# Fitting a nanobody to a DUF961 protein

An arginine in one loop of a DUF961 domain-containing protein from Pseudonocardiaceae offered a binder several things at once: a positive charge, a long side chain to lean on, and backbone available for hydrogen bonding. This series compared variants of a nanobody placed at that site.

Target sequence: MRNIPCDLSNYTARVAEVPGVKMGKDDQGREFEVTDRQTGEKKFVASLFLKAKVRGEKGEEVRFTLDADPGEGFEEGMVVELVAPRMSPYSFKNGNGETVSGVSFAAVGLKPVGASF

Starting nanobody: EVQLVESGGGLVQPGRSLTLSCAASGFTFDNYTMGWYRQAPGKQRELVAAISDDDIIYADSVKGRFTISRDNAKNSIYLQMNSLRPEDTALYYCALSLIPDPGRLSPDNLYWGQGTQVTVSS

The predicted pose of the binder on its target:
């Protein structure tokens, strides 16, 4: 199961790393742009610091893949909202027999909190 | 166990086309990344293209000439290679990662096929 919609309304999200083009890397460290399989558009990535609103729990930095260019004007520390966030869990055994698991996060885009246009 | 079977390599003239195929088996996940790497004589293996359910990567040297595609029902990928050049001559390897993000490919996360030779020469 993949791209499961997420409700993040109970979290405050702050920019930890500003959005940039999502890059893949080969064995030699060469970087290549990641594109959407269906649209052909470049994908972007941002790192966000998520912290629960209800309680002062320690926050967590989370990397989000964005389906397209989210626009300009994002700065570190800026409070933002994710547009249609979703998650894809994964789990497998690697070549050493170790279980590797995690969650990949994505969204349609990113917008400043309180922005009005 | 993960198994990768490549086919479609051969000798072709410059400017011609080839289609490579790779069938994967031995796993039950439907959320994975597959791709093509190539190694020319005397060079290090390099990424050509990779595809997941949502994403594609192309190396700059093949962008616009090569197209990767995937048939999820057959756990197979294809590489359509158009406008072939002598510098495309290499052993082409199919690769698979169970990480579904081609931006996170790593040698430690890849299963490899045995390779199929592509030779572009007059």
């Amino acid at each position: 199961m993949r791209n499961i919609p997420c409700d993040l309304s109970n979290y405050t999200a702050r920019v930890a790393e500003v959005p940039g083009v999502k890059m893949g890397k080969d064995d030699q460290g060469r970087e290549f742009e990641v594109t959407d399989r269906q649209t052909g558009e470049k994908k972007f990535v941002a790192s966000l610091f998520l912290k629960a609103k209800v309680r002062g729990e320690k926050g967590e930095e989370v990397r989000f893949t964005l389906d397209a260019d989210p626009g300009e004007g994002f700065e570190e520390g800026m409070v933002v909202e994710l547009v249609a966030p979703r998650m894809s869990p994964y789990s497998f055994k690697n070549g050493n027999g170790e279980t590797v698991s995690g969650v990949s996060f994505a969204a349609v885009g990113l917008k400043p909190v309180g922005a009005s246009f | 166990e993960v198994q990768l079977v490549e086919s479609g390599g051969g000798l072709v003239q410059p400017g011609r086309s080839l289609t490579l195929s790779c069938a994967a088996s031995g796993f039950t996940f439907d959320n994975y990344t597959m791709g093509w790497y190539r190694q020319a004589p005397g060079k290090q293996r390099e990424l050509v293209a990779a595809i997941s359910d949502d994403d594609i990567i192309y190396a700059d040297s093949v962008k616009g000439r090569f197209t990767i595609s995937r048939d999820n029902a057959k756990n197979s990928i294809y590489l359509q290679m158009n406008s072939l050049r002598p510098e495309d001559t290499a052993l082409y390897y199919c690769a698979l990662s169970l990480i579904p993000d081609p931006g996170r490919l790593s040698p430690d996360n890849l299963y490899w096929g045995q390779g199929t030779q592509v030779t572009v020469s007059s």

Every structure and every effect on binding here was predicted by computer rather than measured. Residues are numbered sequentially along each chain, without an antibody numbering scheme.

The arginine was target R37. In the starting design, the nanobody's CDR2 loop lay against it and reached the target's R2 and K43, while CDR3 met the aromatic target residues Y90 and F92.

## 1. I57Y and P102L

The predicted effect of I57Y with P102L was favorable. In CDR3, proline had only grazed target G24, whereas leucine packed against target V34. In CDR2, tyrosine kept isoleucine's contact with target F32 but gave up V34. Binder D55 also gained a salt bridge to target K22, and the framework contacts shifted.

Leucine may have covered this hydrophobic patch better, but neither mutation was tested alone. Both were carried forward.

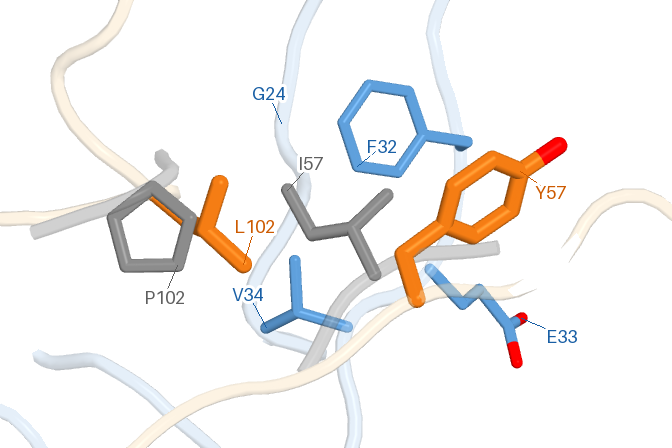
I57Y and P102L near target G24, F32 and V34, with old side chains gray, new ones orange and target residues blue. Each close-up shows one of several predicted models, with close polar atoms joined by dashes; only those that persist from model to model count as bonds in the text.

## 2. D55R and G103K

The computed verdict on D55R with G103K was strongly detrimental. Binder D55 had formed salt bridges with target K22 and K43, and the backbone of binder G103 had hydrogen-bonded to target R63. The variant could not be placed reliably, so its contacts were unknown. Both mutations put positive charge near positive target residues, making repulsion a plausible cause.

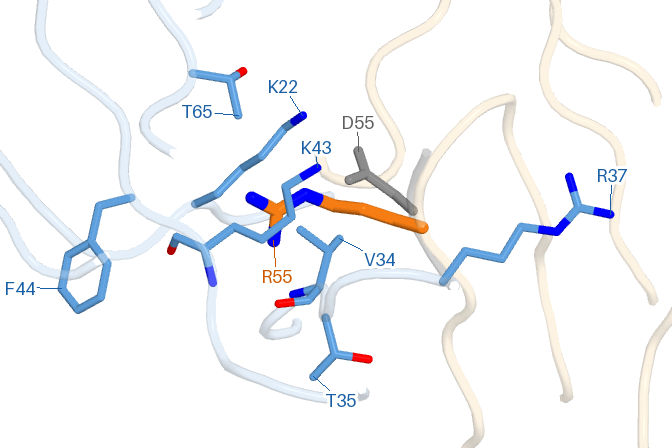
D55R, laid onto the earlier design's pose, near target K22, V34, R37 and K43.

## 3. L98P

Against this target, L98P made for a far better predicted binder. Both leucine and proline rested on target F92, and the only gain elsewhere was binder N31 touching target R2, so the contacts explained little. Proline restricts the backbone and may have held CDR3 in a shape suited to the site. The mutation was kept.

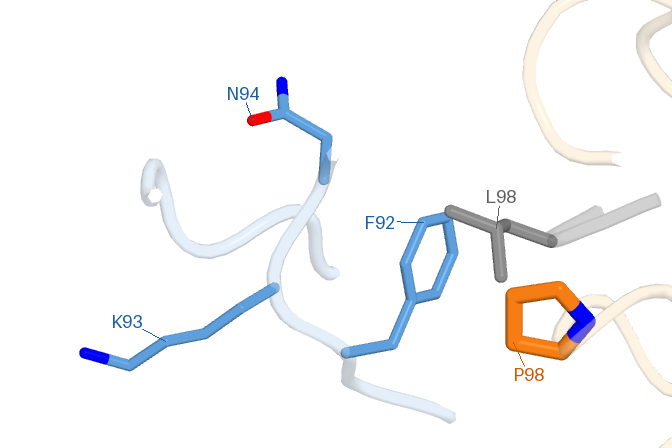
L98P beside target F92, K93 and N94.

## 4. L105V

As a result of L105V, predicted affinity increased. In CDR3, leucine had packed against target F32, while valine merely brushed target K25. Binder N31 left target R2, but binder D101 and R104 both settled against target S104. The compact, branched valine may have helped by positioning its neighbors. It joined I57Y, L98P and P102L in the best design so far.

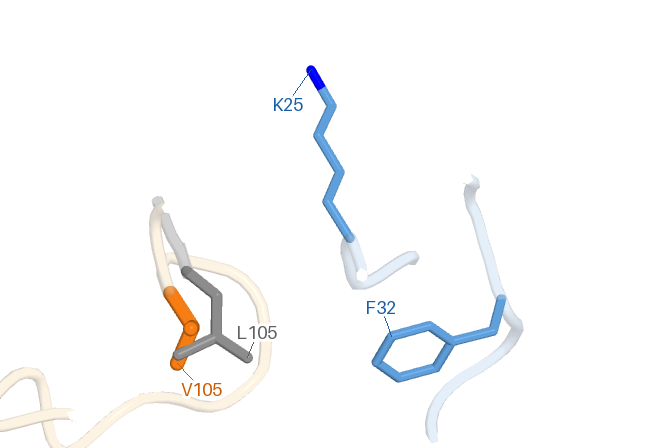
L105V with target K25 and F32.

## 5. L102F

Compared with the best design so far, L102F was predicted to bind worse. Phenylalanine touched target F32 and V34, just as leucine had. Nearby, binder D101 traded its packing against target S104 for a salt bridge to target R63, and binder G103 lost its hydrogen bond to that arginine. The bulkier ring may have nudged the loop aside, and leucine stayed.

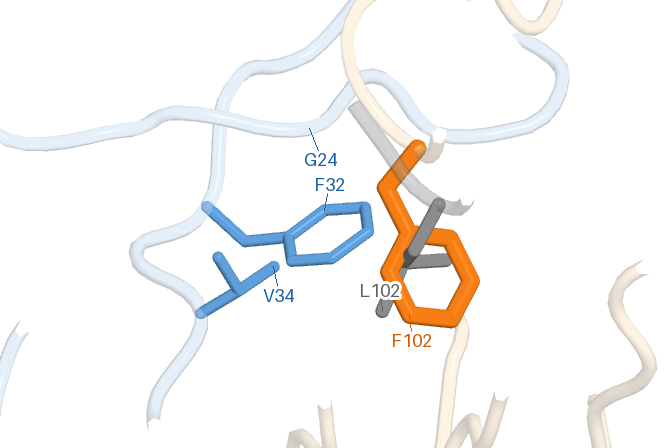
L102F near target G24, F32 and V34.

## 6. D53G and Y111V

The modelled effect of D53G with Y111V was highly unfavorable. In CDR2, aspartate had made a salt bridge to target R2 and a backbone hydrogen bond to target R37, but glycine scarcely reached either. Neighboring binder S52 lost its bond to R37 too. In CDR3, valine packed against target F92, where tyrosine had only skimmed target K93.

Glycine's flexibility may have loosened CDR2, although its share of the loss could not be separated. Neither mutation was kept.

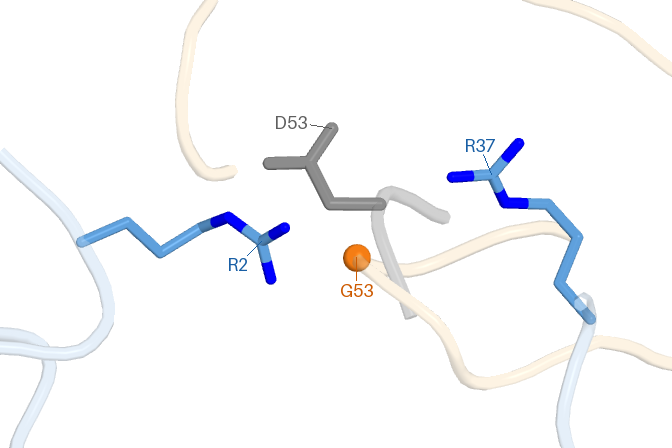
D53G beside target R2 and R37.

## 7. Y57I and V105L

For Y57I with V105L, the computed verdict was detrimental. Both restored starting residues. Isoleucine regained target V34, leucine barely reached target K25, and the binder's framework residue Y37 lost its hold on target D26 and D27. Design 4 had already favored valine at binder position 105, so this did not establish whether Y57 mattered. The pair was set aside.

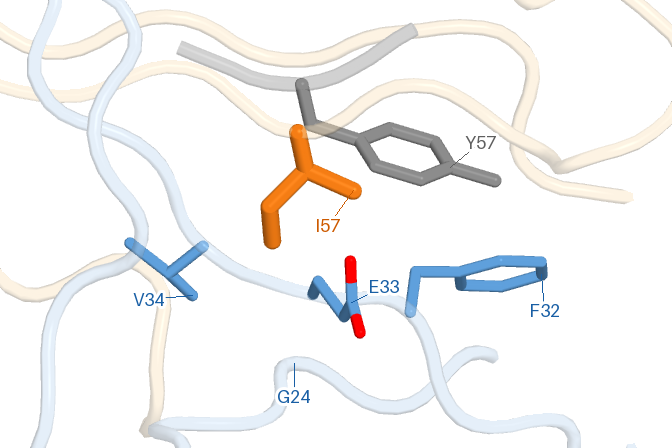
Y57I near target F32, E33 and V34.

## 8. P98L and R104V

Together, P98L and R104V made for a far worse predicted binder. Leucine touched target N94 as well as F92. Binder R104 had packed against target S104 and hydrogen-bonded to the backbone of target R63, despite their like charges, whereas valine found no lasting partner. Given design 3, losing the proline could account for much of the drop. Both mutations were discarded.

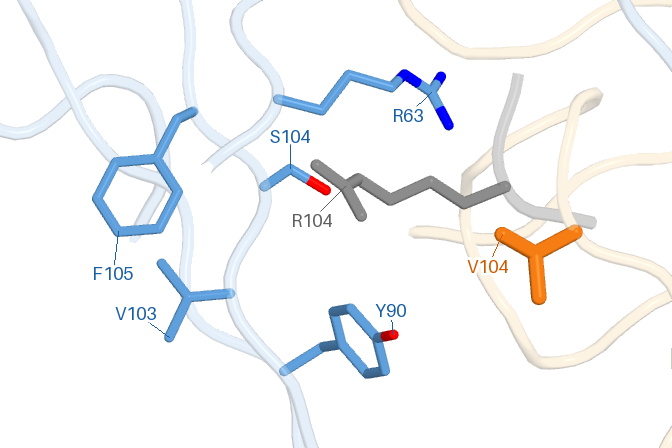
Binder R104V near target R63, Y90 and S104.

## 9. I56Y and P107Y

With I56Y and P107Y, expected affinity decreased. In CDR2, Y56 added contact with target D36 and kept the backbone pairing with target T35, but lost another hydrogen bond to that threonine. In CDR3, Y107 spread beyond target D27 to K25 and D26, while binder L102 came off target F32. The larger rings touched more of the target but perhaps disturbed the existing fit. Neither was retained.

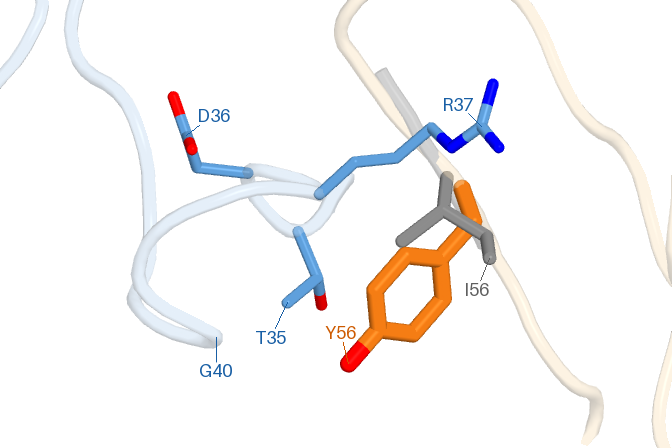
I56Y beside target T35, D36 and R37.

## 10. G103D

Set against the best design so far, G103D had worse modelled binding. Glycine had hydrogen-bonded to target R63 through its backbone, and aspartate instead formed salt bridges with target K22 and R63. However, binder R104 lost its bond to the R63 backbone, and binder D101 stopped packing against target S104. Making room for a side chain may have cost more than the charge pairing repaid, and glycine stayed.

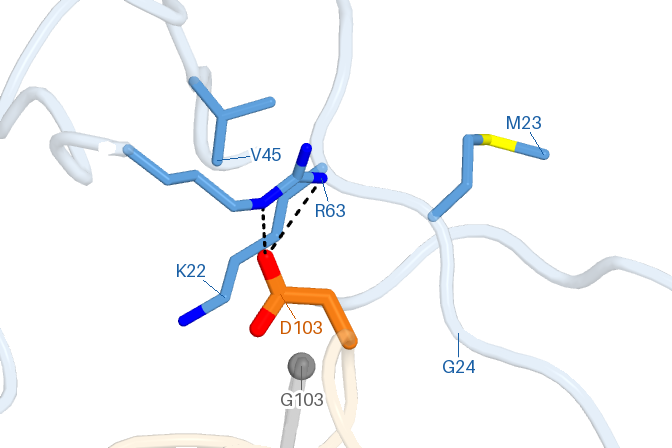
G103D near target K22, G24 and R63.

## 11. R104V and V105L

The predicted effect of R104V with V105L was unfavorable. Valine lost the arginine's hydrogen bond and packing, only grazing target R63 and Y90. Leucine, like the valine it replaced, hardly touched target K25. Because V105L undid an earlier gain, the cost of removing binder R104 remained uncertain. Neither mutation was carried forward.

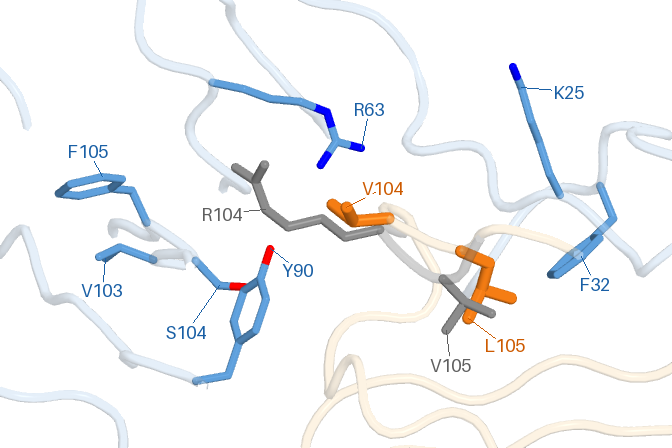
R104V and V105L with target K25, F32, R63, Y90 and S104.

## 12. D53S

The computed verdict on D53S was inconsequential. Serine lost the salt bridge to target R2 but still packed against it, and kept the backbone hydrogen bond to target R37. The charge therefore looked dispensable, suggesting that design 6 had suffered from other effects of glycine, from Y111V, or from both. With no gain, the binder kept D53.

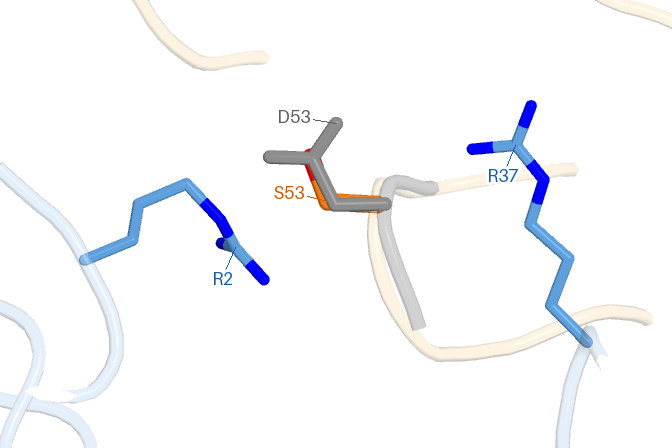
D53S beside target R2 and R37.

## 13. P98I

Against this target, P98I made for a much worse binder in the prediction. Isoleucine kept target F92 and added target V100, but neighboring binder I99 lost target Y90, and some framework contacts disappeared. As with leucine, a larger hydrophobic side chain could not stand in for proline, which again pointed to backbone shape. Proline remained.

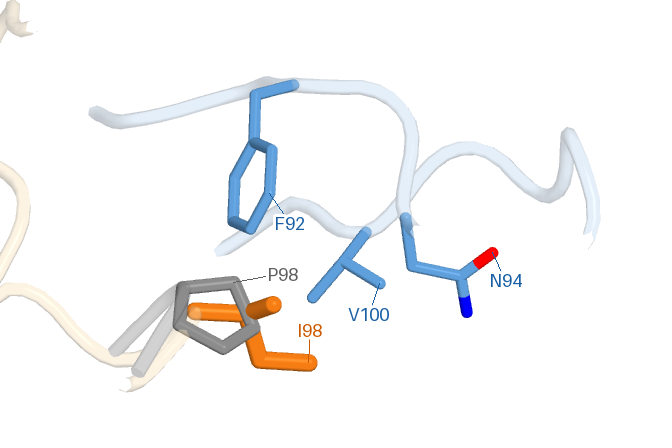
P98I near target F92, N94 and V100, with the old binder laid onto the new pose.

## 14. V105D

Following V105D, computed affinity decreased. Valine had made little direct contact, whereas aspartate formed a salt bridge with target R63. Meanwhile, binder L102 left target F32, and binder D101 lost its packing against target S104. As in design 10, reaching for R63 may have pulled CDR3 out of a better arrangement. Valine was retained.

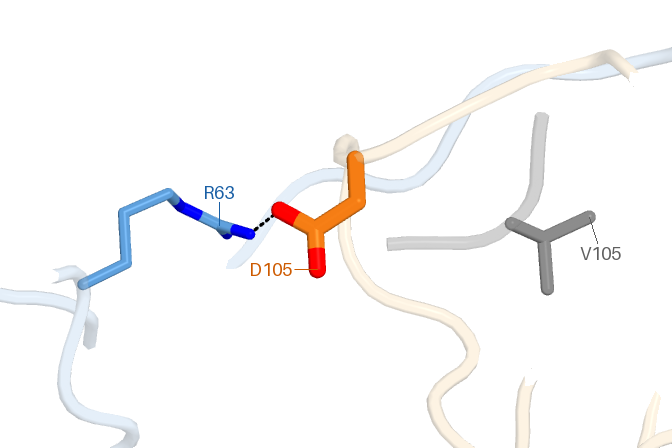
V105D and target R63, with the old binder laid onto the new pose.

## 15. L102P and N109E

Relative to the best design so far, L102P with N109E was predicted to bind far worse. Proline kept target V34 and gained a backbone hydrogen bond with target K25, but gave up target F32. Further along CDR3, asparagine had rested on target F92, while glutamate made no consistent contact. Each mutation thus removed packing against an aromatic ring, and either could have contributed. Both were dropped.

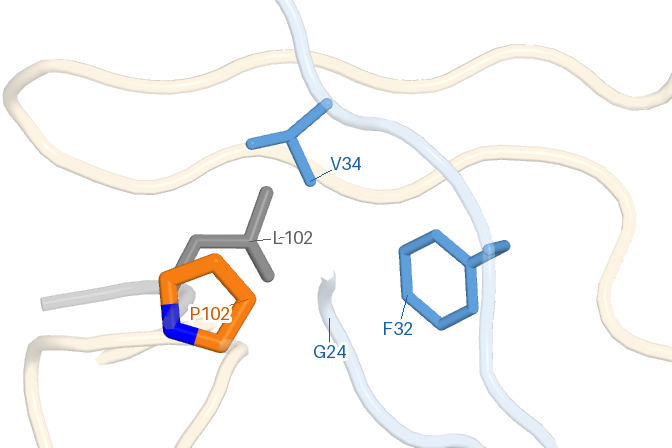
L102P near target G24, F32 and V34.

## 16. D55V

The modelled effect of D55V was strongly unfavorable. Valine packed against target V34 and K43 but could not replace aspartate's salt bridges to target K22 and K43. Binder D54 switched its own salt bridge from target R2 to K43, apparently without making up the loss. This single mutation, consistent with design 2, suggested that the lysines needed a negative partner here. Aspartate stayed.

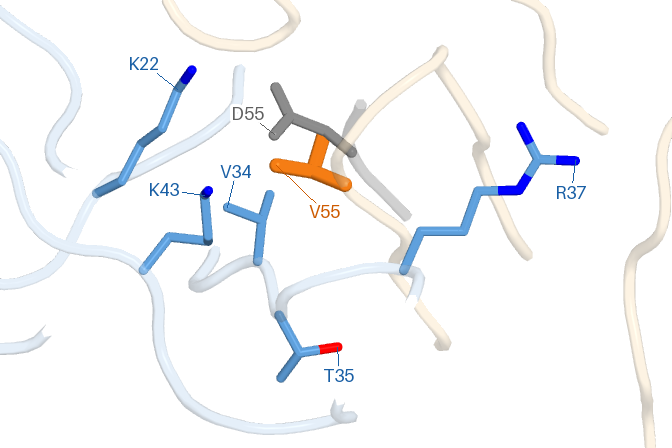
D55V near target K22, V34 and K43.

## 17. I56R and P98V

For I56R with P98V, the computed verdict was severely detrimental. Arginine preserved isoleucine's hydrogen bonds with target T35 and added one to the backbone of target R37, but no longer packed against T35. Valine still touched target F92, yet binder I99 lost target Y90, as in design 13. Removing proline was a likely cause, though a positive charge beside R37 may also have hurt. Neither mutation was kept.

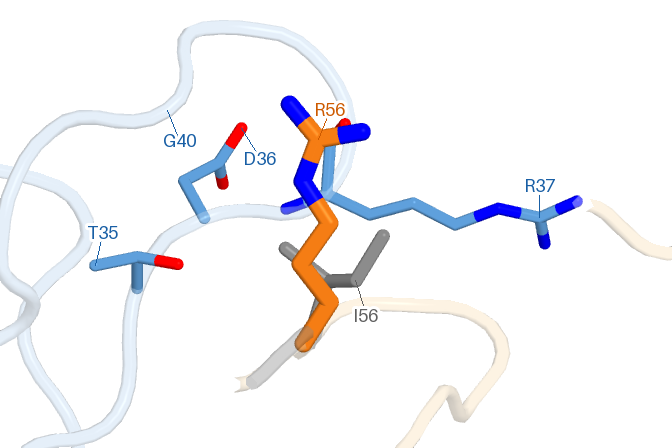
I56R beside target T35, D36 and R37.

## What this target wants from a binder

The best design overall was design 4, carrying I57Y, L98P, P102L and L105V. It was predicted to bind far better than the start, with a confidently modelled interface.

Final nanobody: EVQLVESGGGLVQPGRSLTLSCAASGFTFDNYTMGWYRQAPGKQRELVAAISDDDIYYADSVKGRFTISRDNAKNSIYLQMNSLRPEDTALYYCALSPIPDLGRVSPDNLYWGQGTQVTVSS

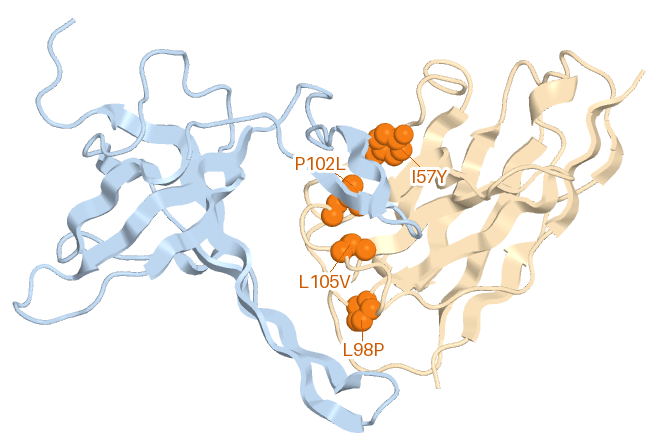
The final complex, with the target pale blue, the binder pale orange and side chains that differ from the start as orange spheres.

In the binder's CDR2, the predictions favored a negative charge at position 55, facing target K22 and K43. Backbone hydrogen bonds ran along target T35 and R37, with binder I56 packed against both. Binder position 53 accepted either aspartate or serine.

In CDR3, they favored proline at 98 beside target F92, leucine at 102 over target F32 and V34, glycine at 103 next to target R63, and a compact valine at 105. Binder Y57, R104 and N109 also made contacts, but their individual worth was never isolated.

The predictions argued most strongly against replacing binder P98 or removing the charge of binder D55. They also discouraged an aromatic ring at binder position 102 and aspartate at 103 or 105, where new salt bridges to target R63 came with the loss of contacts the loop already had.